# Shaping a minibinder for a DUF2493 protein

The target is a DUF2493 domain-containing protein from Megamimivirinae.

Target sequence: MLRLGIIGTAGRKPQDYDVLSAEHMEWMADNIKSYIIHVLQTTTDNIILVSGGSAWADHVAVQLYLQENFGGLELYLPTIFDTKNKKFANTHEGRTLNFLHSKCAEKTKCDVFHELYKVVSNPNVKVVVKRGFFPRNTLISQNCDHLIAFTFGEYAPTDGGTYDTWKKTTHNNKIHFSLCDA

Starting binder sequence: NEEEILNAIKNIAEFLAYAVDKYVKMLIEDGLSKEEEAETIYKLEKFIDSFGYQIKEYIIELKKV

Predicted complex (target, then binder):
Amino acid sequence: MLRLGIIGTAGRKPQDYDVLSAEHMEWMADNIKSYIIHVLQTTTDNIILVSGGSAWADHVAVQLYLQENFGGLELYLPTIFDTKNKKFANTHEGRTLNFLHSKCAEKTKCDVFHELYKVVSNPNVKVVVKRGFFPRNTLISQNCDHLIAFTFGEYAPTDGGTYDTWKKTTHNNKIHFSLCDA
Amino acid sequence: NEEEILNAIKNIAEFLAYAVDKYVKMLIEDGLSKEEEAETIYKLEKFIDSFGYQIKEYIIELKKV
């Protein structure tokens, strides 16, 4: 099975957050499925989704796994997701993720923490914790056969954690979708 | 390696072909306003520009190999 990494905006920049919506989540999901069908020429049950567990782009992979018949999901998290409290642990990374996910939940009207709880509690979902955003990004770059990035960059990822994963991904099976086109 | 770069170009070109087919079909359909047509053409133009740029960058990389 092919491992398809989904990276992109987490809504950190106010100008990006102001524009992001449920329609953007659907747009990202639709393009992921279209890439699988028309480029990879396969079905979702042959695809393992790979996600960093952040809000927005990363979370589309979680939602797709819950909504569609995918072959698998692998989560590479920068800190522990506490299934008892249904949120990320109280670390620097966890506080950041909890804040960004709460903003994503607000704009999309999705219970994103319950969705995370469902996949982290699923014994068929591979969960790997590597402390720190950048060390976690290294694992994603090493564990994908294909990478799809969704950013507000016009042509490519330009900065932040998405660019970090993008440049660390040394194979060339990667494609960028500009959220400006959504 | 050269084969990986060529495959990356192919994958991007295949998605672009799908996108062109999709947007052209939307433009042929009855019931689009002139404003909707302009928006559809604009979105298609943006896809062509974005994926064209990515293909160009891979061609440049291929010439280094």
């Amino acid at each position: 099975m092919l491992r398809l990494g989904i990276i992109g905006t987490a809504g950190r920049k106010p100008q990006d957050y102001d524009v992001l919506s449920a329609e953007h989540m659907e747009w990202m999901a639709d393009n992921i499925k279209s890439y699988i069908i028309h480029v990879l020429q396969t079905t979702t049950d042959n695809i393992i989704l790979v996600s960093g567990g952040s809000a927005w782009a990363d979370h589309v992979a979680v939602q797709l796994y819950l909504q569609e018949n995918f072959g698998g999901l692998e989560l590479y998290l920068p800190t522990i997701f506490d299934t008892k409290n249904k949120k990320f642990a109280n670390t620097h990374e966890g506080r950041t993720l909890n804040f960004l996910h709460s903003k994503c939940a607000e704009k999309t009207k999705c219970d994103v923490f319950h969705e995370l709880y469902k996949v982290v509690s699923n014994p068929n979902v591979k969960v790997v914790v590597k402390r720190g955003f950048f060390p976690r990004n290294t694992l994603i770059s090493q564990n994908c056969d294909h990478l799809i990035a969704f950013t507000f960059g016009e042509y490519a990822p330009t900065d932040g954690g998405t660019y970090d994963t993008w440049k660390k991904t040394t194979h060339n099976n990667k494609i960028h979708f500009s959220l400006c086109d959504a | 390696n050269e084969e990986e770069i060529l495959n990356a170009i192919k994958n991007i070109a295949e998605f672009l072909a799908y996108a062109v087919d999709k947007y052209v079909k939307m433009l042929i359909e009855d019931g689009l306003s002139k404003e909707e047509e302009a928006e559809t053409i604009y979105k298609l133009e943006k896809f062509i520009d974005s994926f064209g740029y990515q293909i160009k960058e891979y061609i440049i990389e291929l010439k280094k190999v």

All structures here are computer models, and every binding outcome is predicted from them rather than measured.

## The target's N172 loop and H38 helix

What is the expected effect of E4Y/K46N, given that the binder's E4, on helix 1, grazes target H171 and N172, and its K46, on helix 2, forms a salt bridge with target E154?

The pair is expected to diminish binding, so the starting sequence remains the working design. Y4 rests against target H171, while N46 gives up the salt bridge and hydrogen-bonds to target D181. Losing a positive charge beside acidic residues is a plausible cost, though this step does not separate the two changes.

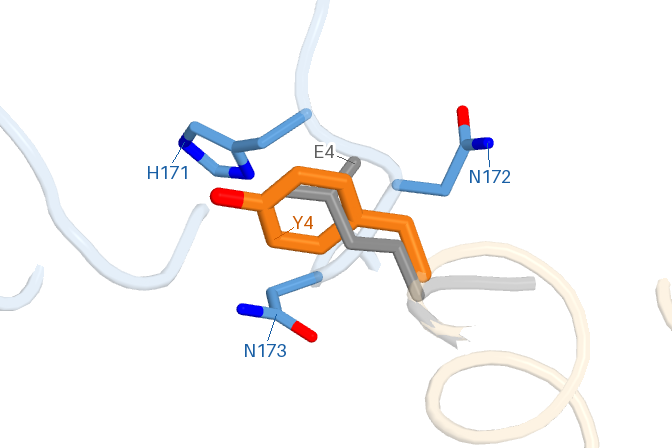
E4Y beside target H171, N172 and N173, with the old side chain in gray, the new one in orange and target residues in blue. Dashes in these pictures mark polar contacts in a single prediction; some don't hold up in repeat predictions, and the text doesn't count them.

How should E4S, which shortens that same glutamate at the edge of target H171 and N172, rank against the working design?

It ranks above it in predicted binding, and E4S is carried forward. The serine hydrogen-bonds to target N172. A short polar side chain probably places its bonding group at the right distance from this loop, where the longer, more flexible glutamate finds no firm partner.

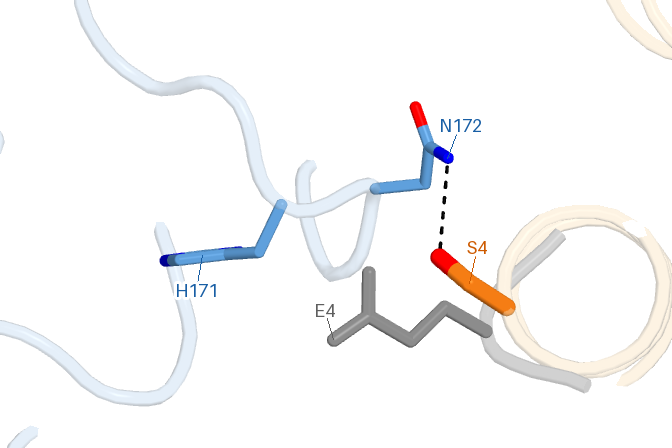
E4S beside target H171 and N172.

Were the binder to carry Y18N, replacing a helix 1 tyrosine that lies against target S34 and H38 and hydrogen-bonds to S34, how would it fare?

It is predicted to fare worse, so Y18 stays. N18 touches and hydrogen-bonds to target H38 but no longer reaches S34. Elsewhere, binder F47 loses contact with target F177, and binder Y58 loses its hydrogen bond to the backbone of target N172. The small amide apparently cannot replace a ring that spans a turn of the target helix.

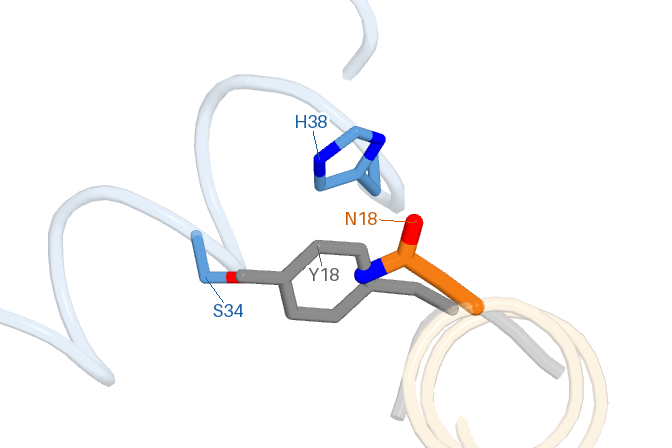
Y18N beside target S34 and H38.

Is binding preserved, improved or reduced by E14Q, at a helix 1 position that only brushes target H38 and V39?

Predicted binding is preserved, and the working design keeps E14. The glutamine brushes the same residues and target Q41, without settling against any of them. The negative charge seems to matter little at so loose a contact.

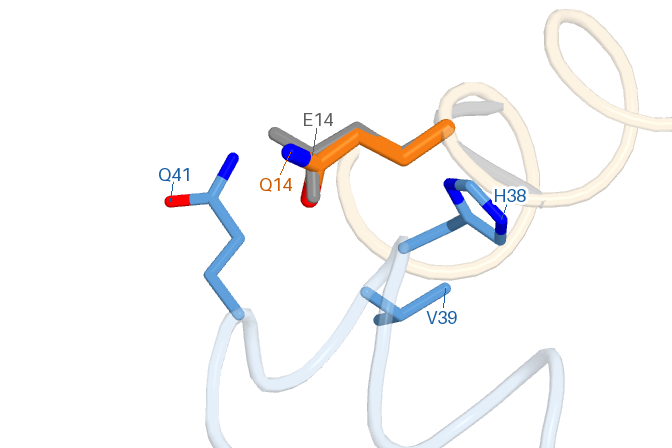
E14Q beside target H38, V39 and Q41.

## Around target E154, Y155 and D181

What should we expect from K46R, which replaces the helix 2 lysine that forms a salt bridge with target E154 and leans on D181?

It is expected to enhance binding, and it joins the working design. R46 lies against target E154 and D181, forms salt bridges with both, and hydrogen-bonds to the E154 backbone. The charge is unchanged, so the gain probably comes from arginine's reach and its broad guanidinium group, which can serve several partners at once.

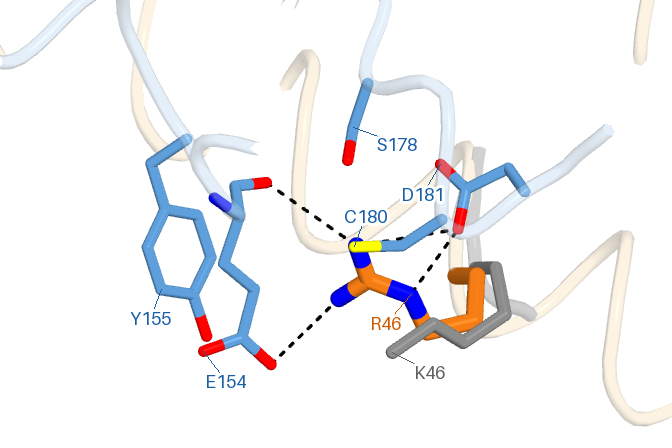
K46R among target E154, Y155, S178, C180 and D181.

Where does Y53H rank, with histidine replacing the helix 2 tyrosine that rests on target Y155?

The prediction puts it level with the working design, which keeps Y53. Histidine still rests on Y155, suggesting that a smaller ring can do this job. Binder D49 now touches and hydrogen-bonds to Y155 but sits near the like charge of target E154, while binder R46 loses its packing and backbone hydrogen bond with E154. These shifts may offset one another.

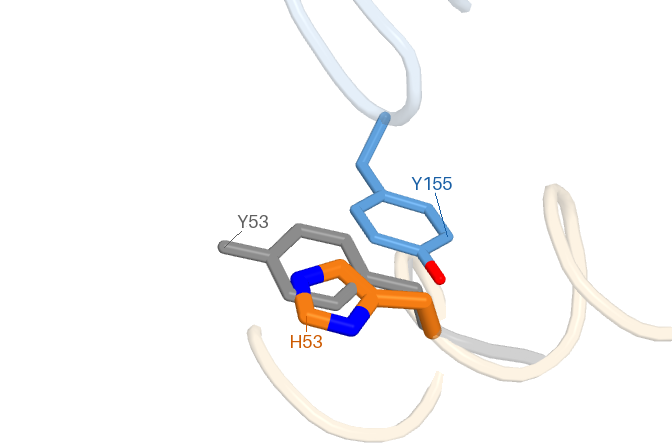
Y53H beside target Y155.

How would the binder fare with D49I, at a helix 2 aspartate that makes only glancing contact with target Y155?

It is predicted to do worse, and the change is dropped. I49 finds no lasting contact with the target, and binder R46 loses its packing and backbone hydrogen bond with target E154. Binder S50 gains a hydrogen bond to target D181, and binder Y58 trades the backbone of target N172 for that of K174. The same R46 losses are tolerated with Y53H, so they are an incomplete explanation. A branched, nonpolar side chain may simply suit this polar edge poorly.

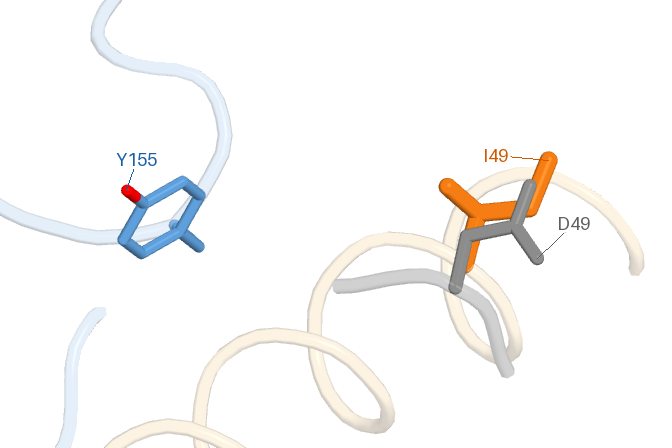
D49I beside target Y155.

Binder A8, on helix 1, sits against target N172, and binder F47, on helix 2, against target W27 and D181. Is binding preserved, improved or reduced following A8G/F47R?

Predicted binding is improved, and both changes are carried forward. G8 only skims N172, while R47 leaves W27, stays against D181 and hydrogen-bonds to target N31. New hydrogen bonds also join binder S4 to the target's N172 backbone, binder N11 to target N173, and binder S50 to the target's E154 backbone, although binder R46 stops packing against E154. Removing the alanine methyl may let helix 1 settle nearer the loop, and arginine may suit the acidic surroundings, but neither change can be credited alone.

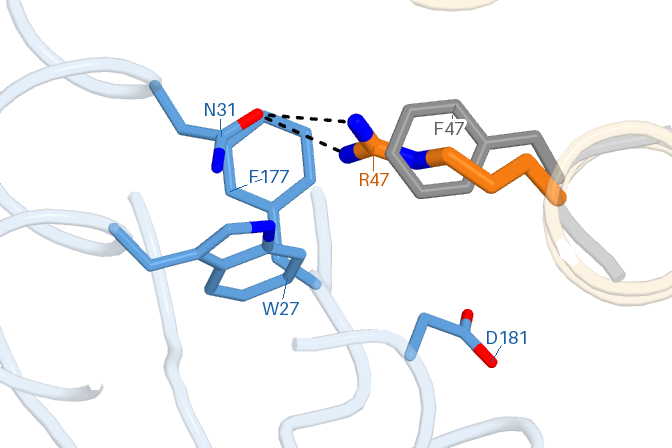
F47R among target W27, N31, F177 and D181.

## The target's N173 loop and I175 strand

What is the expected effect of N7S/E14L/R47A/Y58L? On helix 1, binder N7 grazes target N173, and binder E14 grazes target H38 and V39. On helix 2, binder R47 hydrogen-bonds to target N31 and touches D181, while binder Y58 rests on target N172 and hydrogen-bonds to the backbone of N172 and K174.

Together they are expected to enhance binding, and all four enter the working design. S7 hydrogen-bonds to target N173, and L14 settles against target V39. A47 has no lasting target contact, and L58 stays on N172 without the tyrosine's hydrogen bonds. Binder R46 recovers a salt bridge with target E154, while binder S50 loses its bond to that backbone. The nonpolar pairing of leucine and valine is one possible benefit, but the gain belongs to the set.

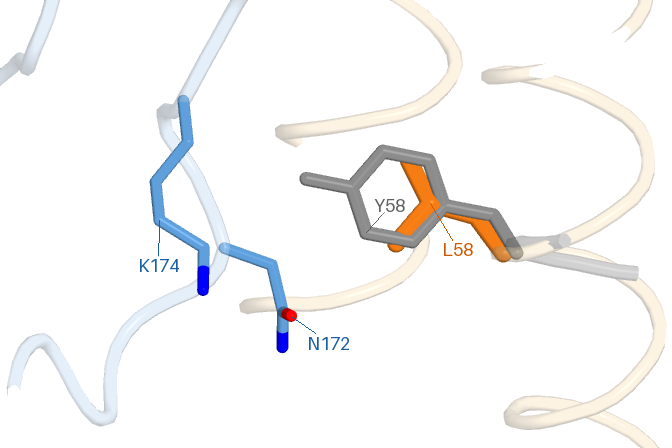
Y58L beside target N172 and K174.

How should I12V/Q54R rank, when binder I12, on helix 1, presses against target I175, and binder Q54, on helix 2, touches target H176 and hydrogen-bonds to its backbone?

Its predicted binding is level with the working design, so neither change is kept. V12 still reaches I175. R54 leaves H176 to lie against target W166 and hydrogen-bond to the backbone of target K174, close to that lysine's positive charge. The new contacts may roughly balance the repulsion and the lost bond.

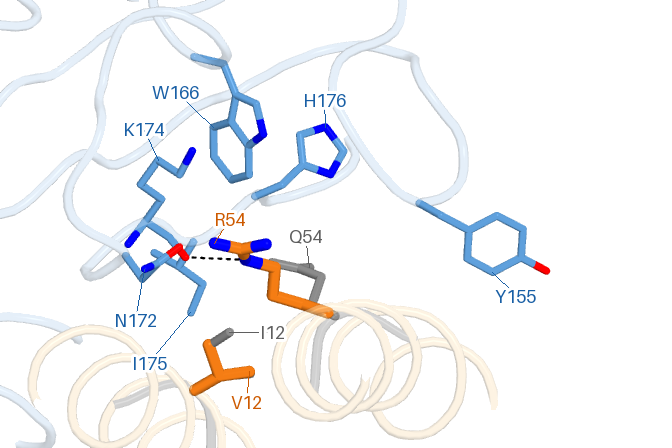
Q54R and I12V among target Y155, W166, N172, K174, I175 and H176.

Were the binder to carry S7N/Y53H, altering the serine bonded to target N173 and the tyrosine resting on target Y155, how would it compare?

It is predicted to be on par, and the working design stands. N7 only grazes N173, while H53 keeps the ring contact. Binder D49 again touches and hydrogen-bonds to Y155 while nearing the negative charge of target E154, and binder R46 loses its bond to the E154 backbone. This echo of the earlier Y53H step suggests that histidine rearranges its neighbors at little net cost.

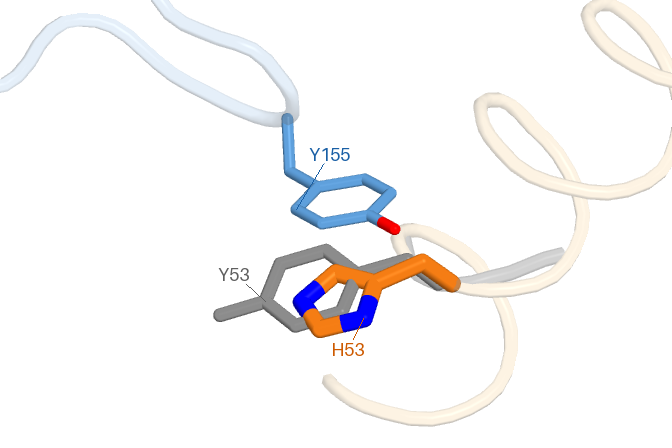
Y53H, from the S7N/Y53H pair, beside target Y155.

Does F15Y preserve, improve or reduce binding, given that this helix 1 phenylalanine nestles among target S34, Y35, V39, I175 and F177?

Binding is preserved in the prediction, and F15 stays. Tyrosine keeps all those contacts and adds a hydrogen bond to target N31. The ring probably does the main work. A hydroxyl must shed water to enter an interface, which may cancel what its new bond offers.

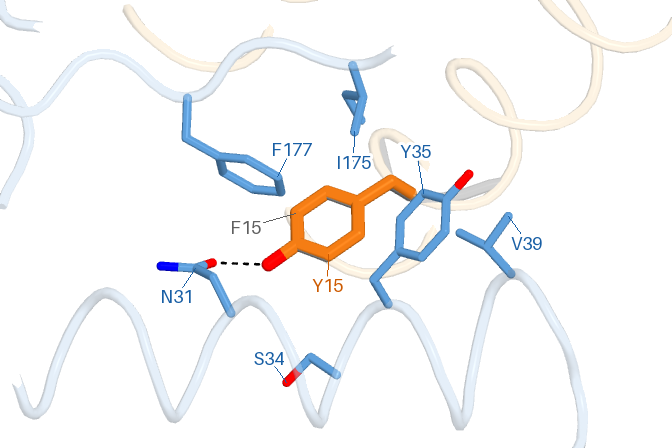
F15Y among target N31, S34, Y35, V39, I175 and F177.

## The binder's helix ends and the target's N172 loop

What effect is expected from S4D/L14Q on helix 1, where binder S4 hydrogen-bonds to the side chain and backbone of target N172, and binder L14 leans on target V39?

No appreciable effect on binding is expected, and the pair is set aside. D4 keeps those hydrogen bonds and lies against target H171 and N172, while Q14 still meets V39. Since aspartate is tolerated here, serine's earlier advantage over glutamate probably reflects length and geometry more than charge.

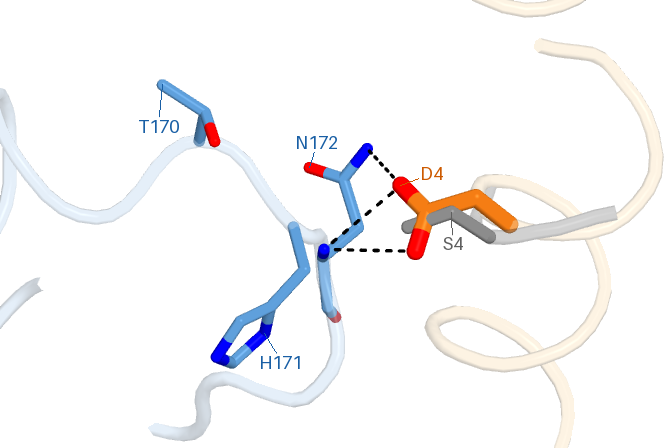
S4D beside target T170, H171 and N172.

Where does S7N rank by itself, replacing the helix 1 serine that hydrogen-bonds to target N173?

It is predicted to rank level with the working design, which keeps S7. The asparagine loses the bond and only brushes N173. That bond therefore seems to add little, perhaps because water is an equally good partner, and N7S is unlikely to explain much of the gain from the four-change step.

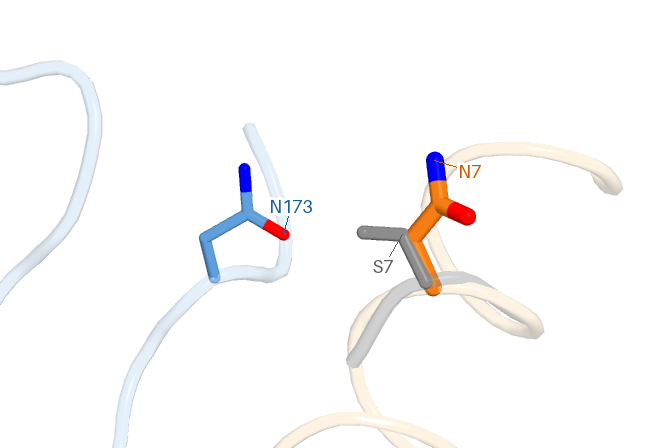
S7N beside target N173.

How would the binder fare with F51I/L58Y on helix 2, where its F51 covers target I175 and F177 and its L58 touches target N172?

It is predicted to fare worse, and both changes are dropped. I51 loses I175 and scarcely reaches F177, while Y58 stays on N172 and restores the hydrogen bonds to the backbone of target N172 and K174. Binder D49 gains contact and a hydrogen bond with target Y155 but nears the like charge of E154, and binder R46 loses its bond to the E154 backbone. The likeliest cost is the missing ring over the nonpolar strand, though neither change is tested alone.

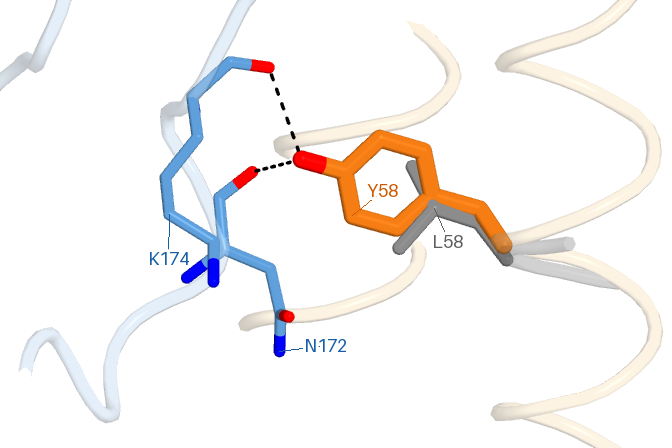
L58Y beside target N172 and K174.

Is binding preserved, improved or reduced following I59V, at a helix 2 position with no lasting target contact?

Predicted binding is preserved, and the working design keeps I59. Valine makes no lasting contact either, so trimming this side chain probably leaves the interface undisturbed.

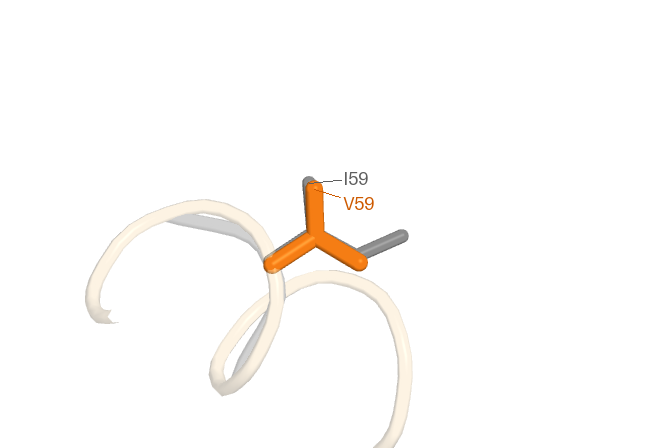
I59V, with no target residue near enough to be drawn.

## What the target wants from a binder

The best design overall carries E4S/N7S/A8G/E14L/K46R/F47A/Y58L. It is predicted to bind far better than the start, and its interface is modeled with confidence.

Final binder sequence: NEESILSGIKNIALFLAYAVDKYVKMLIEDGLSKEEEAETIYKLERAIDSFGYQIKELIIELKKV

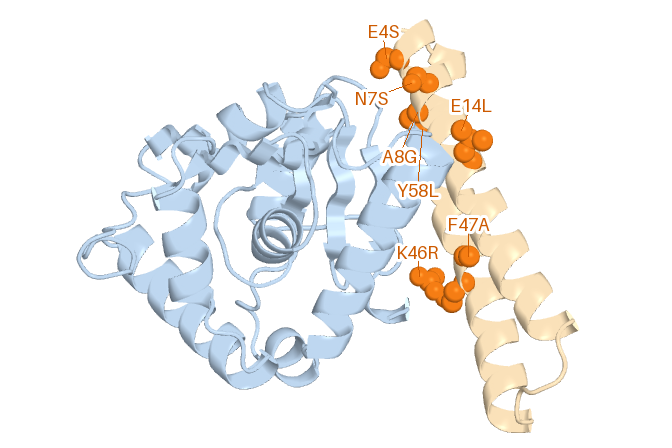
The whole final complex, with the target in pale blue, the binder in pale orange and the side chains that differ from the start as orange spheres.

The predictions favor an aromatic center on the binder: phenylalanine or tyrosine at 15 between the target's helix and strand, tyrosine at 18 against target S34 and H38, and probably phenylalanine at 51 over target I175 and F177. Around it, the clearest gains come from arginine at binder position 46, bridging target E154 and D181, and a short hydrogen-bonding side chain at binder position 4, facing target N172.

Binder G8, L14, A47 and L58 are favored only as members of combined changes. Binder positions 7, 12, 14, 53, 54 and 59 accept the alternatives tried, some only tested in pairs, with little shift in predicted binding.

The predictions argue against shrinking the binder's ring at 18 or placing isoleucine at 49 and, less certainly, against losing the ring at 51 or the positive charge at 46. They do not reward every added hydrogen bond, so a new bond is best weighed against the packing and charge pairing it displaces.